Mutations in a minibinder against a bacterial SRPBCC family protein

The target was a bacterial SRPBCC family protein.

Target sequence: MGSFNVQEPHMRPVFSFVSAAAVFFSASALAQEYVTIDMEIDIDKPAVEVWKKVGDYCGISEWLGLDCEITMGDGGMGSVRSLLGGRILEIMVARTELSYGYTQPAVEGEFYNLYHGFMEARPVTDSTSKMLYTLTLDVSNLPDQAAKDADIERRRGMFTNALRAMKELAETD

Starting binder sequence: METEEEIKKKIAIEILKLQLKIISNLIFALSFLIQLIKDLNRDKDNEEYKKILNEIYDIIKFLDKKQSKLYYKILKEYFN

Structure prediction before any mutation:
Amino acid sequence: MGSFNVQEPHMRPVFSFVSAAAVFFSASALAQEYVTIDMEIDIDKPAVEVWKKVGDYCGISEWLGLDCEITMGDGGMGSVRSLLGGRILEIMVARTELSYGYTQPAVEGEFYNLYHGFMEARPVTDSTSKMLYTLTLDVSNLPDQAAKDADIERRRGMFTNALRAMKELAETD
Amino acid sequence: METEEEIKKKIAIEILKLQLKIISNLIFALSFLIQLIKDLNRDKDNEEYKKILNEIYDIIKFLDKKQSKLYYKILKEYFN
């Protein structure tokens, strides 16, 4: 039979069902591919003391080296920080006493990668803690697995360095 | 003295800011649900629960897009 598994050369009803299902499934499969990058570092300080050092919404200027300004809100839920002179905007979408999460706004007509970051100072003992940093994004816009892996490793490297900077800030008196 | 139009604009902007904050809280609740599902399934051998996580992330993406439109509307009203 032909070059691709169609032994019945012209089984029109079966071909029609398969083609319709494949088109529908293919469209759904190309809609998203969510990945999570989980990072952490141990800190020899209580979580509350760590959060005092790194938890302000513009504290990112100290541990990631980006200029930062709050352009909307008071630094809590729904507040917006502007990084790199407005080139990066981040809306706070999660907040507890020792954590916050953010997303970058979608631009209409452009691919939206669901870029969420979340950081938390988590108690381990009365005198020690763990700083957690999680990135979640849709990588379905990237052309192949090599590009996806490179993007993930670039982000992991950047934010692992941010965690080391947070550790140094928190552990220096 | 503020005009009636200036007062209406201020009220409209505050309503939009409230809507933006409400959407942030919905996103937070869904993010918490994702973490709970991950915690309840971390010892499982199969990853069927990840289909549910993807559906929740699709909802979060929809909410993010709605929040983004509200945010840009506030900027337009506030700066124009």

All structures and binding outcomes here were predicted by computer, and none was measured experimentally.

The first design combined S24V and S31A in the binder's first helix with Y72L in its second. Ser24 had hydrogen-bonded to the backbone of target Met92 and rested on Val93, Ser31 had no stable partner, and Tyr72 lay against target Pro105. It ranked far worse than the start, which remained the incumbent. No reliable binding arrangement emerged, so the damage could not be traced to any one mutation.

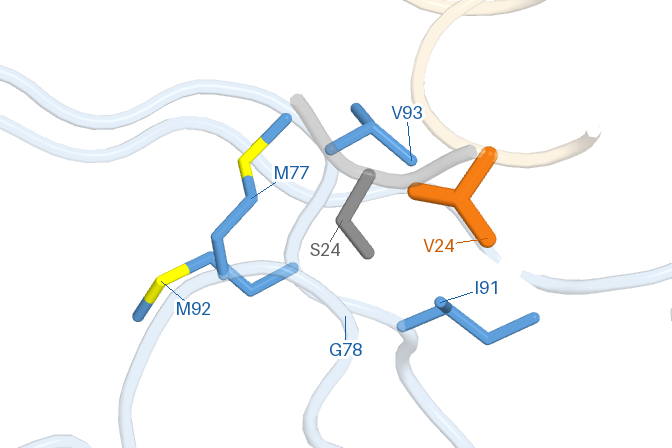
S24V near target Met92 and Val93, with the old side chain gray, the new one orange and target residues blue. Here and below, any dashes link polar atoms that lie close in one sampled model; some don't hold up in repeat predictions, and the text doesn't count them.

Next came N25H, D64H and S68E. Binder Asn25 only grazed target Met77, whereas Asp64 hydrogen-bonded to target Thr103, Tyr112 and His116, and Ser68 met target Pro105 and the Ala106 backbone. The combination was computed to be strongly unfavorable, and the model could not place the binder with confidence. Larger side chains may have disrupted the close polar contacts at 64 and 68.

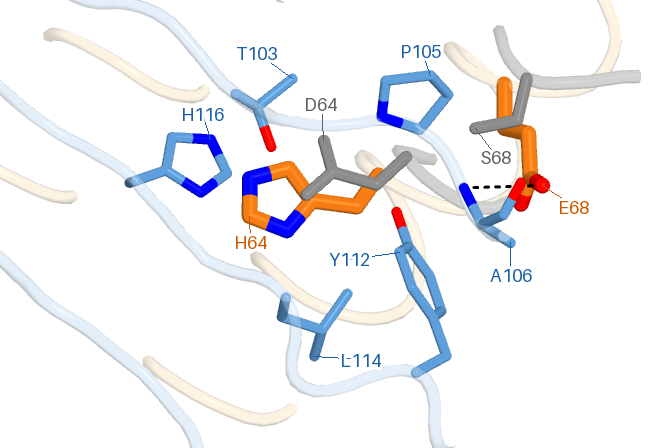
D64H and S68E among target Thr103, Pro105, Ala106, Tyr112 and His116.

I60V, D64M and K69I altered the second helix, where Ile60 touched target Leu114, Asp64 made its hydrogen bonds and Lys69 brushed target Glu108. This design ranked far worse. Met64 lay against target Thr103 and Tyr112 without hydrogen-bonding, Val60 scarcely reached Leu114, Ile69 had no partner, and the binder shifted. Hydrophobic contact probably could not replace the aspartate's polar network.

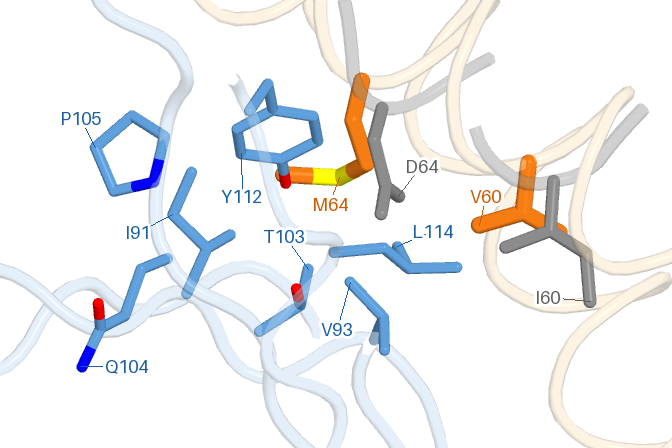
D64M and I60V beside target Thr103, Tyr112 and Leu114.

S24N and Y72I replaced the serine bonded to target Met92 and the tyrosine on target Pro105. The pair was computed to be highly unfavorable and gave no dependable complex. Losing the ring against the proline was one possible cause, but both designs that removed it also changed position 24.

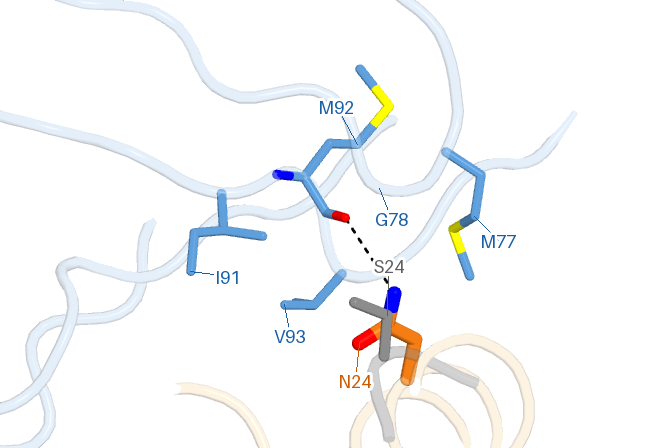
S24N near target Met77, Met92 and Val93.

Y57F, D64E and S68L followed. Binder Tyr57 sat against target Tyr34, Leu114 and Thr136, while Asp64 and Ser68 held their polar contacts around target Tyr112 and Ala106. The design ranked far below the incumbent, with its placement uncertain. Glutamate preserved the charge at 64, so side-chain length may have mattered, although either other mutation could have been responsible.

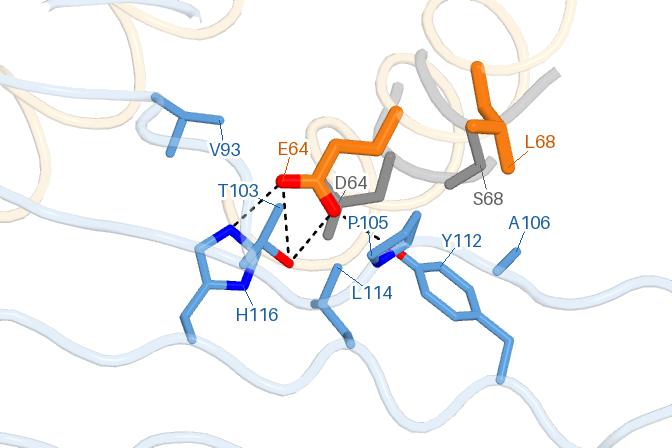
D64E and S68L near target Thr103, Ala106, Tyr112 and His116.

Another design carried S24L, D58E and K69A, changing the serine at target Met92, an aspartate hydrogen-bonded to target Tyr34 and the lysine near target Glu108. It ranked worse. Glu58 kept the bond and reached target Gln32, and Ala69 made no lasting contact. Leu24 only skimmed the target from Met77 to Val93, suggesting that it gave up a hydrogen bond for little packing in return.

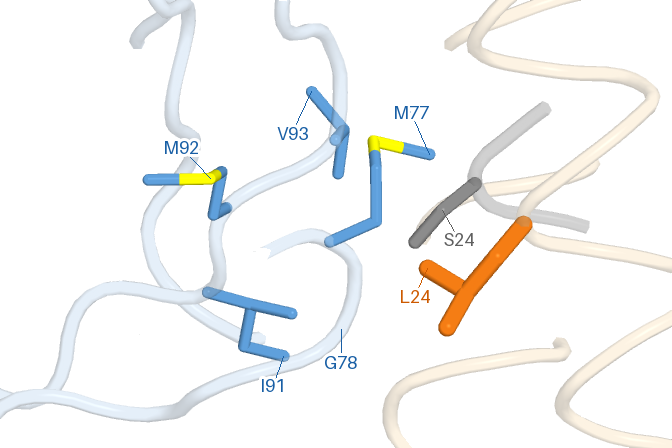
S24L facing target Met77, Gly78, Met92 and Val93.

L20F, F28S and K61Y were then made together. Binder Leu20 touched target Gly78, and Phe28 covered target Met77, Ala94 and Arg95. Lys61 lay along target Tyr34, Tyr112 and Leu114, bonding to the Tyr112 backbone and pairing with Asp138. The design ranked better and became the incumbent. Phe20 extended to target Met72 and Ile91, while Tyr61 packed against target Gln32, Tyr112 and Leu114. Ser28 retained the position's backbone hydrogen bond to target Val93, and binder Phe32 settled onto target Ala94, Arg95 and Thr96. Added aromatic packing plausibly outweighed the loss of the salt bridge and of Ser24's hydrogen bond.

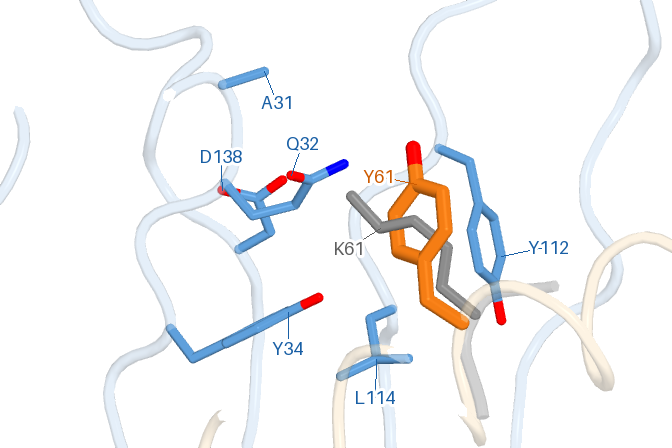
K61Y among target Gln32, Tyr34, Tyr112, Leu114 and Asp138.

On that background came S28Q, F32Y and Y71E. Ser28 adjoined target Val93 and Ala94, Phe32 spanned target Ala94 to Thr96 and Phe118, and Tyr71 covered target Met72, Val80, Leu89, Ile91 and Pro105. These mutations were computed to be very unfavorable. Gln28 bonded to the backbone of target Arg95 instead of Val93, Tyr32 kept only target Thr96 and Phe118, and Glu71 only target Val80 and Ile91. Placing a charge on that hydrophobic patch was a likely cost.

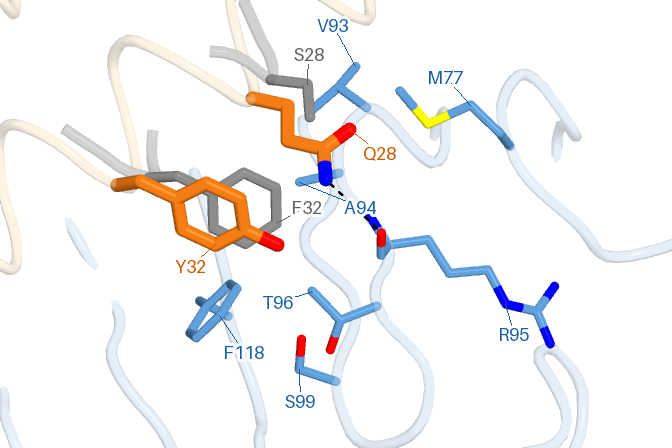
F32Y and S28Q near target Ala94, Arg95, Thr96 and Phe118.

R42Y, Y61W and D64W involved a binder loop arginine close to the like charge of target Arg122, the tyrosine on target Tyr112 and Leu114, and the aspartate bonded to target Tyr112 and His116. The result ranked far worse, and no trustworthy complex was predicted. Two tryptophans a helical turn apart may have crowded the surface around target Tyr112.

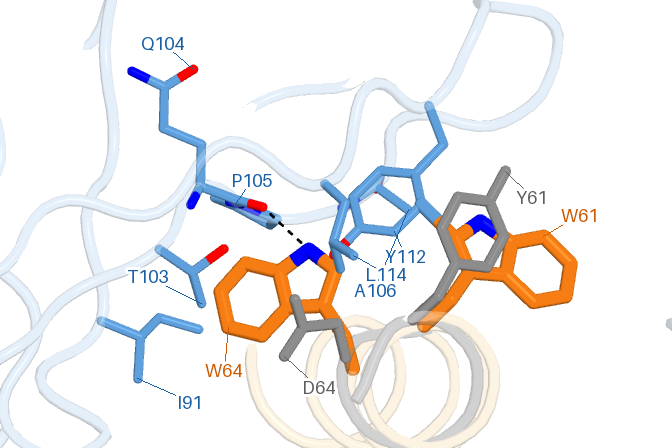
D64W and Y61W beside target Thr103, Tyr112 and Leu114.

S28W, Q35L and F79T changed the serine beside target Val93, a glutamine on target Phe118 and a phenylalanine with no consistent target contact. Again the design ranked far worse. Trp28 kept the backbone bond and added packing on target Met77, Val93 and Arg95, Leu35 stayed on target Phe118, and Thr79 remained unengaged. Binder Asp64 and Tyr71 lost packing on target His116 and Pro105, respectively, but the contacts did not explain so large a drop.

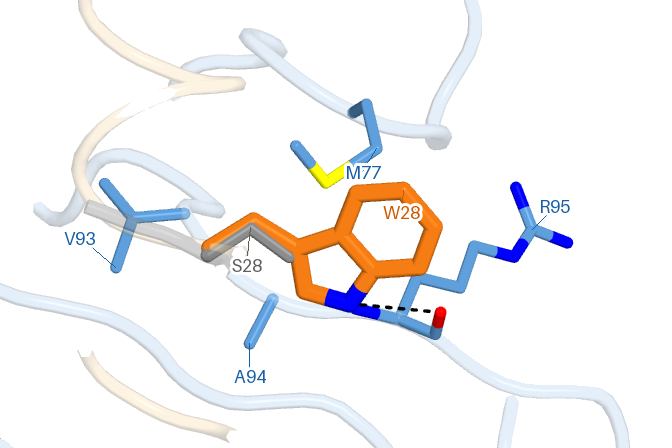
S28W against target Met77, Val93, Ala94 and Arg95.

With K38Q and Y61Q, glutamines replaced the lysine paired with target Asp38 and the tyrosine on target Gln32, Tyr112 and Leu114. The change was computed to be unfavorable. Gln38 lost the salt bridge and only brushed target Thr36 and Thr134. Gln61 hydrogen-bonded to target Gln32 and Tyr34 but left Leu114, and binder Asp64 lost target His116. The new polar bonds apparently did not compensate.

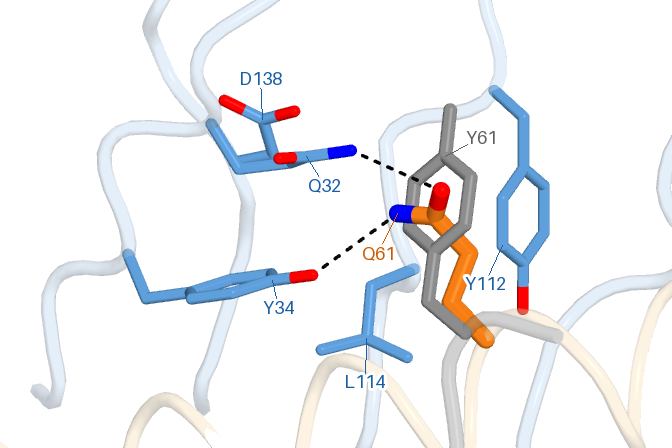
Y61Q near target Gln32, Tyr34, Tyr112 and Leu114.

Q35R and K38R altered the first helix where Gln35 touched target Phe118 and Lys38 paired with target Asp38. This pair ranked better and was carried forward. Arg35 kept the ring contact and formed a salt bridge with target Glu120, despite the nearby positive charge of target Arg122. Arg38 maintained its salt bridge and also packed on target Thr36. Arginine probably suited these strands because it could lie across the surface while reaching an acid.

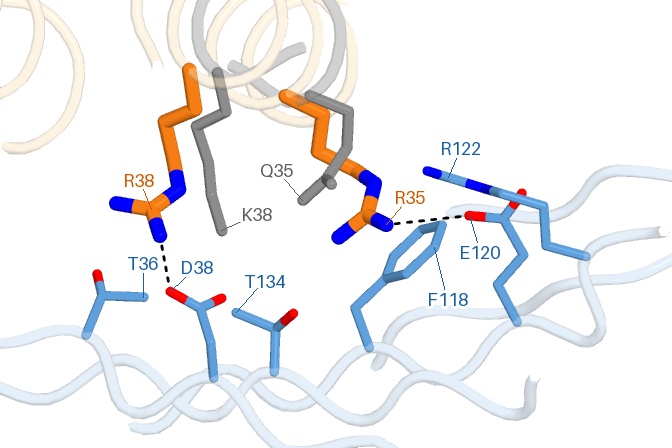
Q35R and K38R with target Thr36, Asp38, Phe118, Glu120 and Arg122.

The next design introduced S24V, S31I and Y57L. In the incumbent, Ser24 merely grazed target Met77 and Val93, and Ser31 grazed target His116. Tyr57 packed on target Tyr34, Leu114 and Thr136, hydrogen-bonding to the last. The set was computed to be favorable and became the new incumbent. Val24 packed on target Met77 and Gly78, Ile31 nestled among target Val93, Ala94, His116 and Phe118, and Leu57 kept the tyrosine's packing partners. Filling underused space with hydrophobic side chains was the likely benefit. S24V had also appeared in the first design, showing that a poor combination need not rule out each of its mutations.

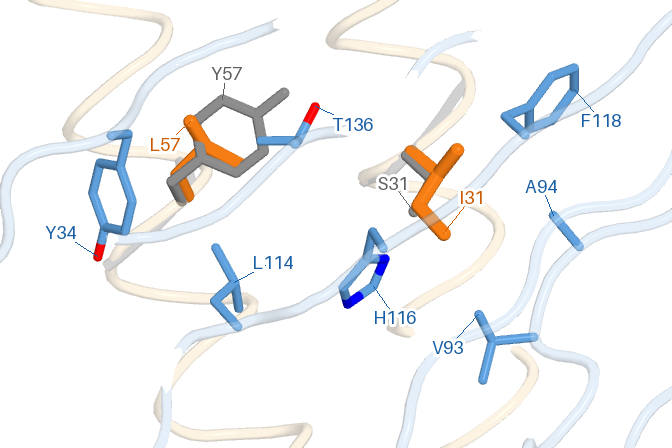
Y57L and S31I among target Tyr34, Val93, Leu114, His116, Phe118 and Thr136.

D39E and K65L replaced an aspartate in faint contact with target Arg122 and a lysine lying on target Tyr112. The ranking was essentially unchanged, and the incumbent stayed. Glu39 found no regular partner, while Leu65 packed on the same target ring, suggesting that the lysine's carbon chain mattered more than its charge.

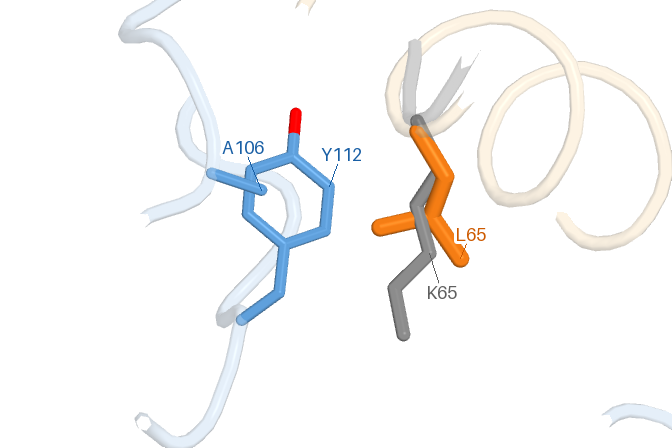
K65L beside target Ala106 and Tyr112.

R35L, D58N and Y61F changed the arginine on target Phe118 and Glu120, the aspartate bonded to target Tyr34 and the tyrosine on target Tyr112 and Leu114. The design ranked worse. Asn58 kept the hydrogen bond, its packing moving to target Ser28, and Phe61 kept both partners. Leu35 still touched target Phe118 but could not form the salt bridge, a plausible cause alongside lost packing at binder Ile31, Asn54 and Leu57.

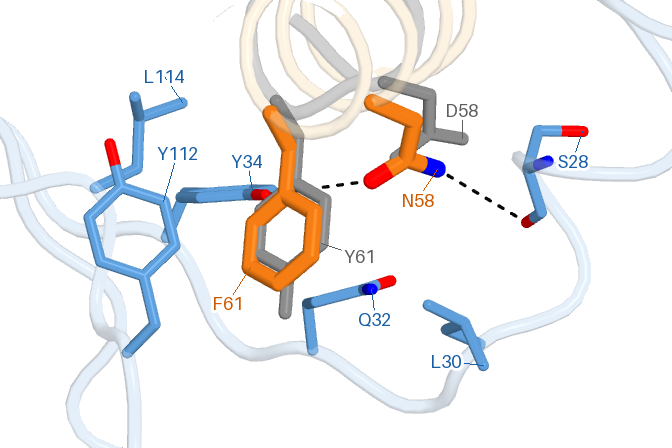
Y61F and D58N near target Ser28, Tyr34, Tyr112 and Leu114.

The best design overall carried L20F, S24V, F28S, S31I, Q35R, K38R, Y57L and K61Y. It ranked far better than the start, with a confidently predicted interface.

Final binder sequence: METEEEIKKKIAIEILKLQFKIIVNLISALIFLIRLIRDLNRDKDNEEYKKILNEILDIIYFLDKKQSKLYYKILKEYFN

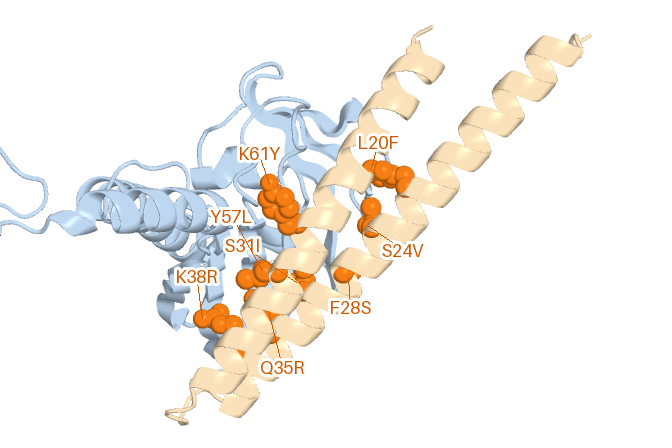
The final complex, with the target pale blue, the binder pale orange and side chains differing from the start shown as orange spheres.

Although no mutation was tested alone, the predictions favored a first helix with hydrophobic Phe20, Val24, Ile27, Ile31 and Phe32 covering the target surface around Met72, Met77, Val93, Ala94 and Phe118. They also favored a small residue at binder position 28, with its backbone bonded to target Val93, and arginines at 35 and 38 to reach target Glu120 and Asp38.

On the second helix, the predictions favored Leu57 and Tyr61 around target Leu114, a hydrogen-bonding residue at 58 for target Tyr34, and short polar Asp64 and Ser68 for target Tyr112, His116 and the Ala106 backbone. Binder Tyr71 and Tyr72 supplied rings for the target's hydrophobic patch from Met72 to Pro105, while positions 39 and 65 appeared tolerant. Every design that replaced Asp64, Ser68 or Tyr72, enlarged Ser28, put a charge at 71 or removed the positive charge at 35 or 38 ranked worse, making those the changes to avoid.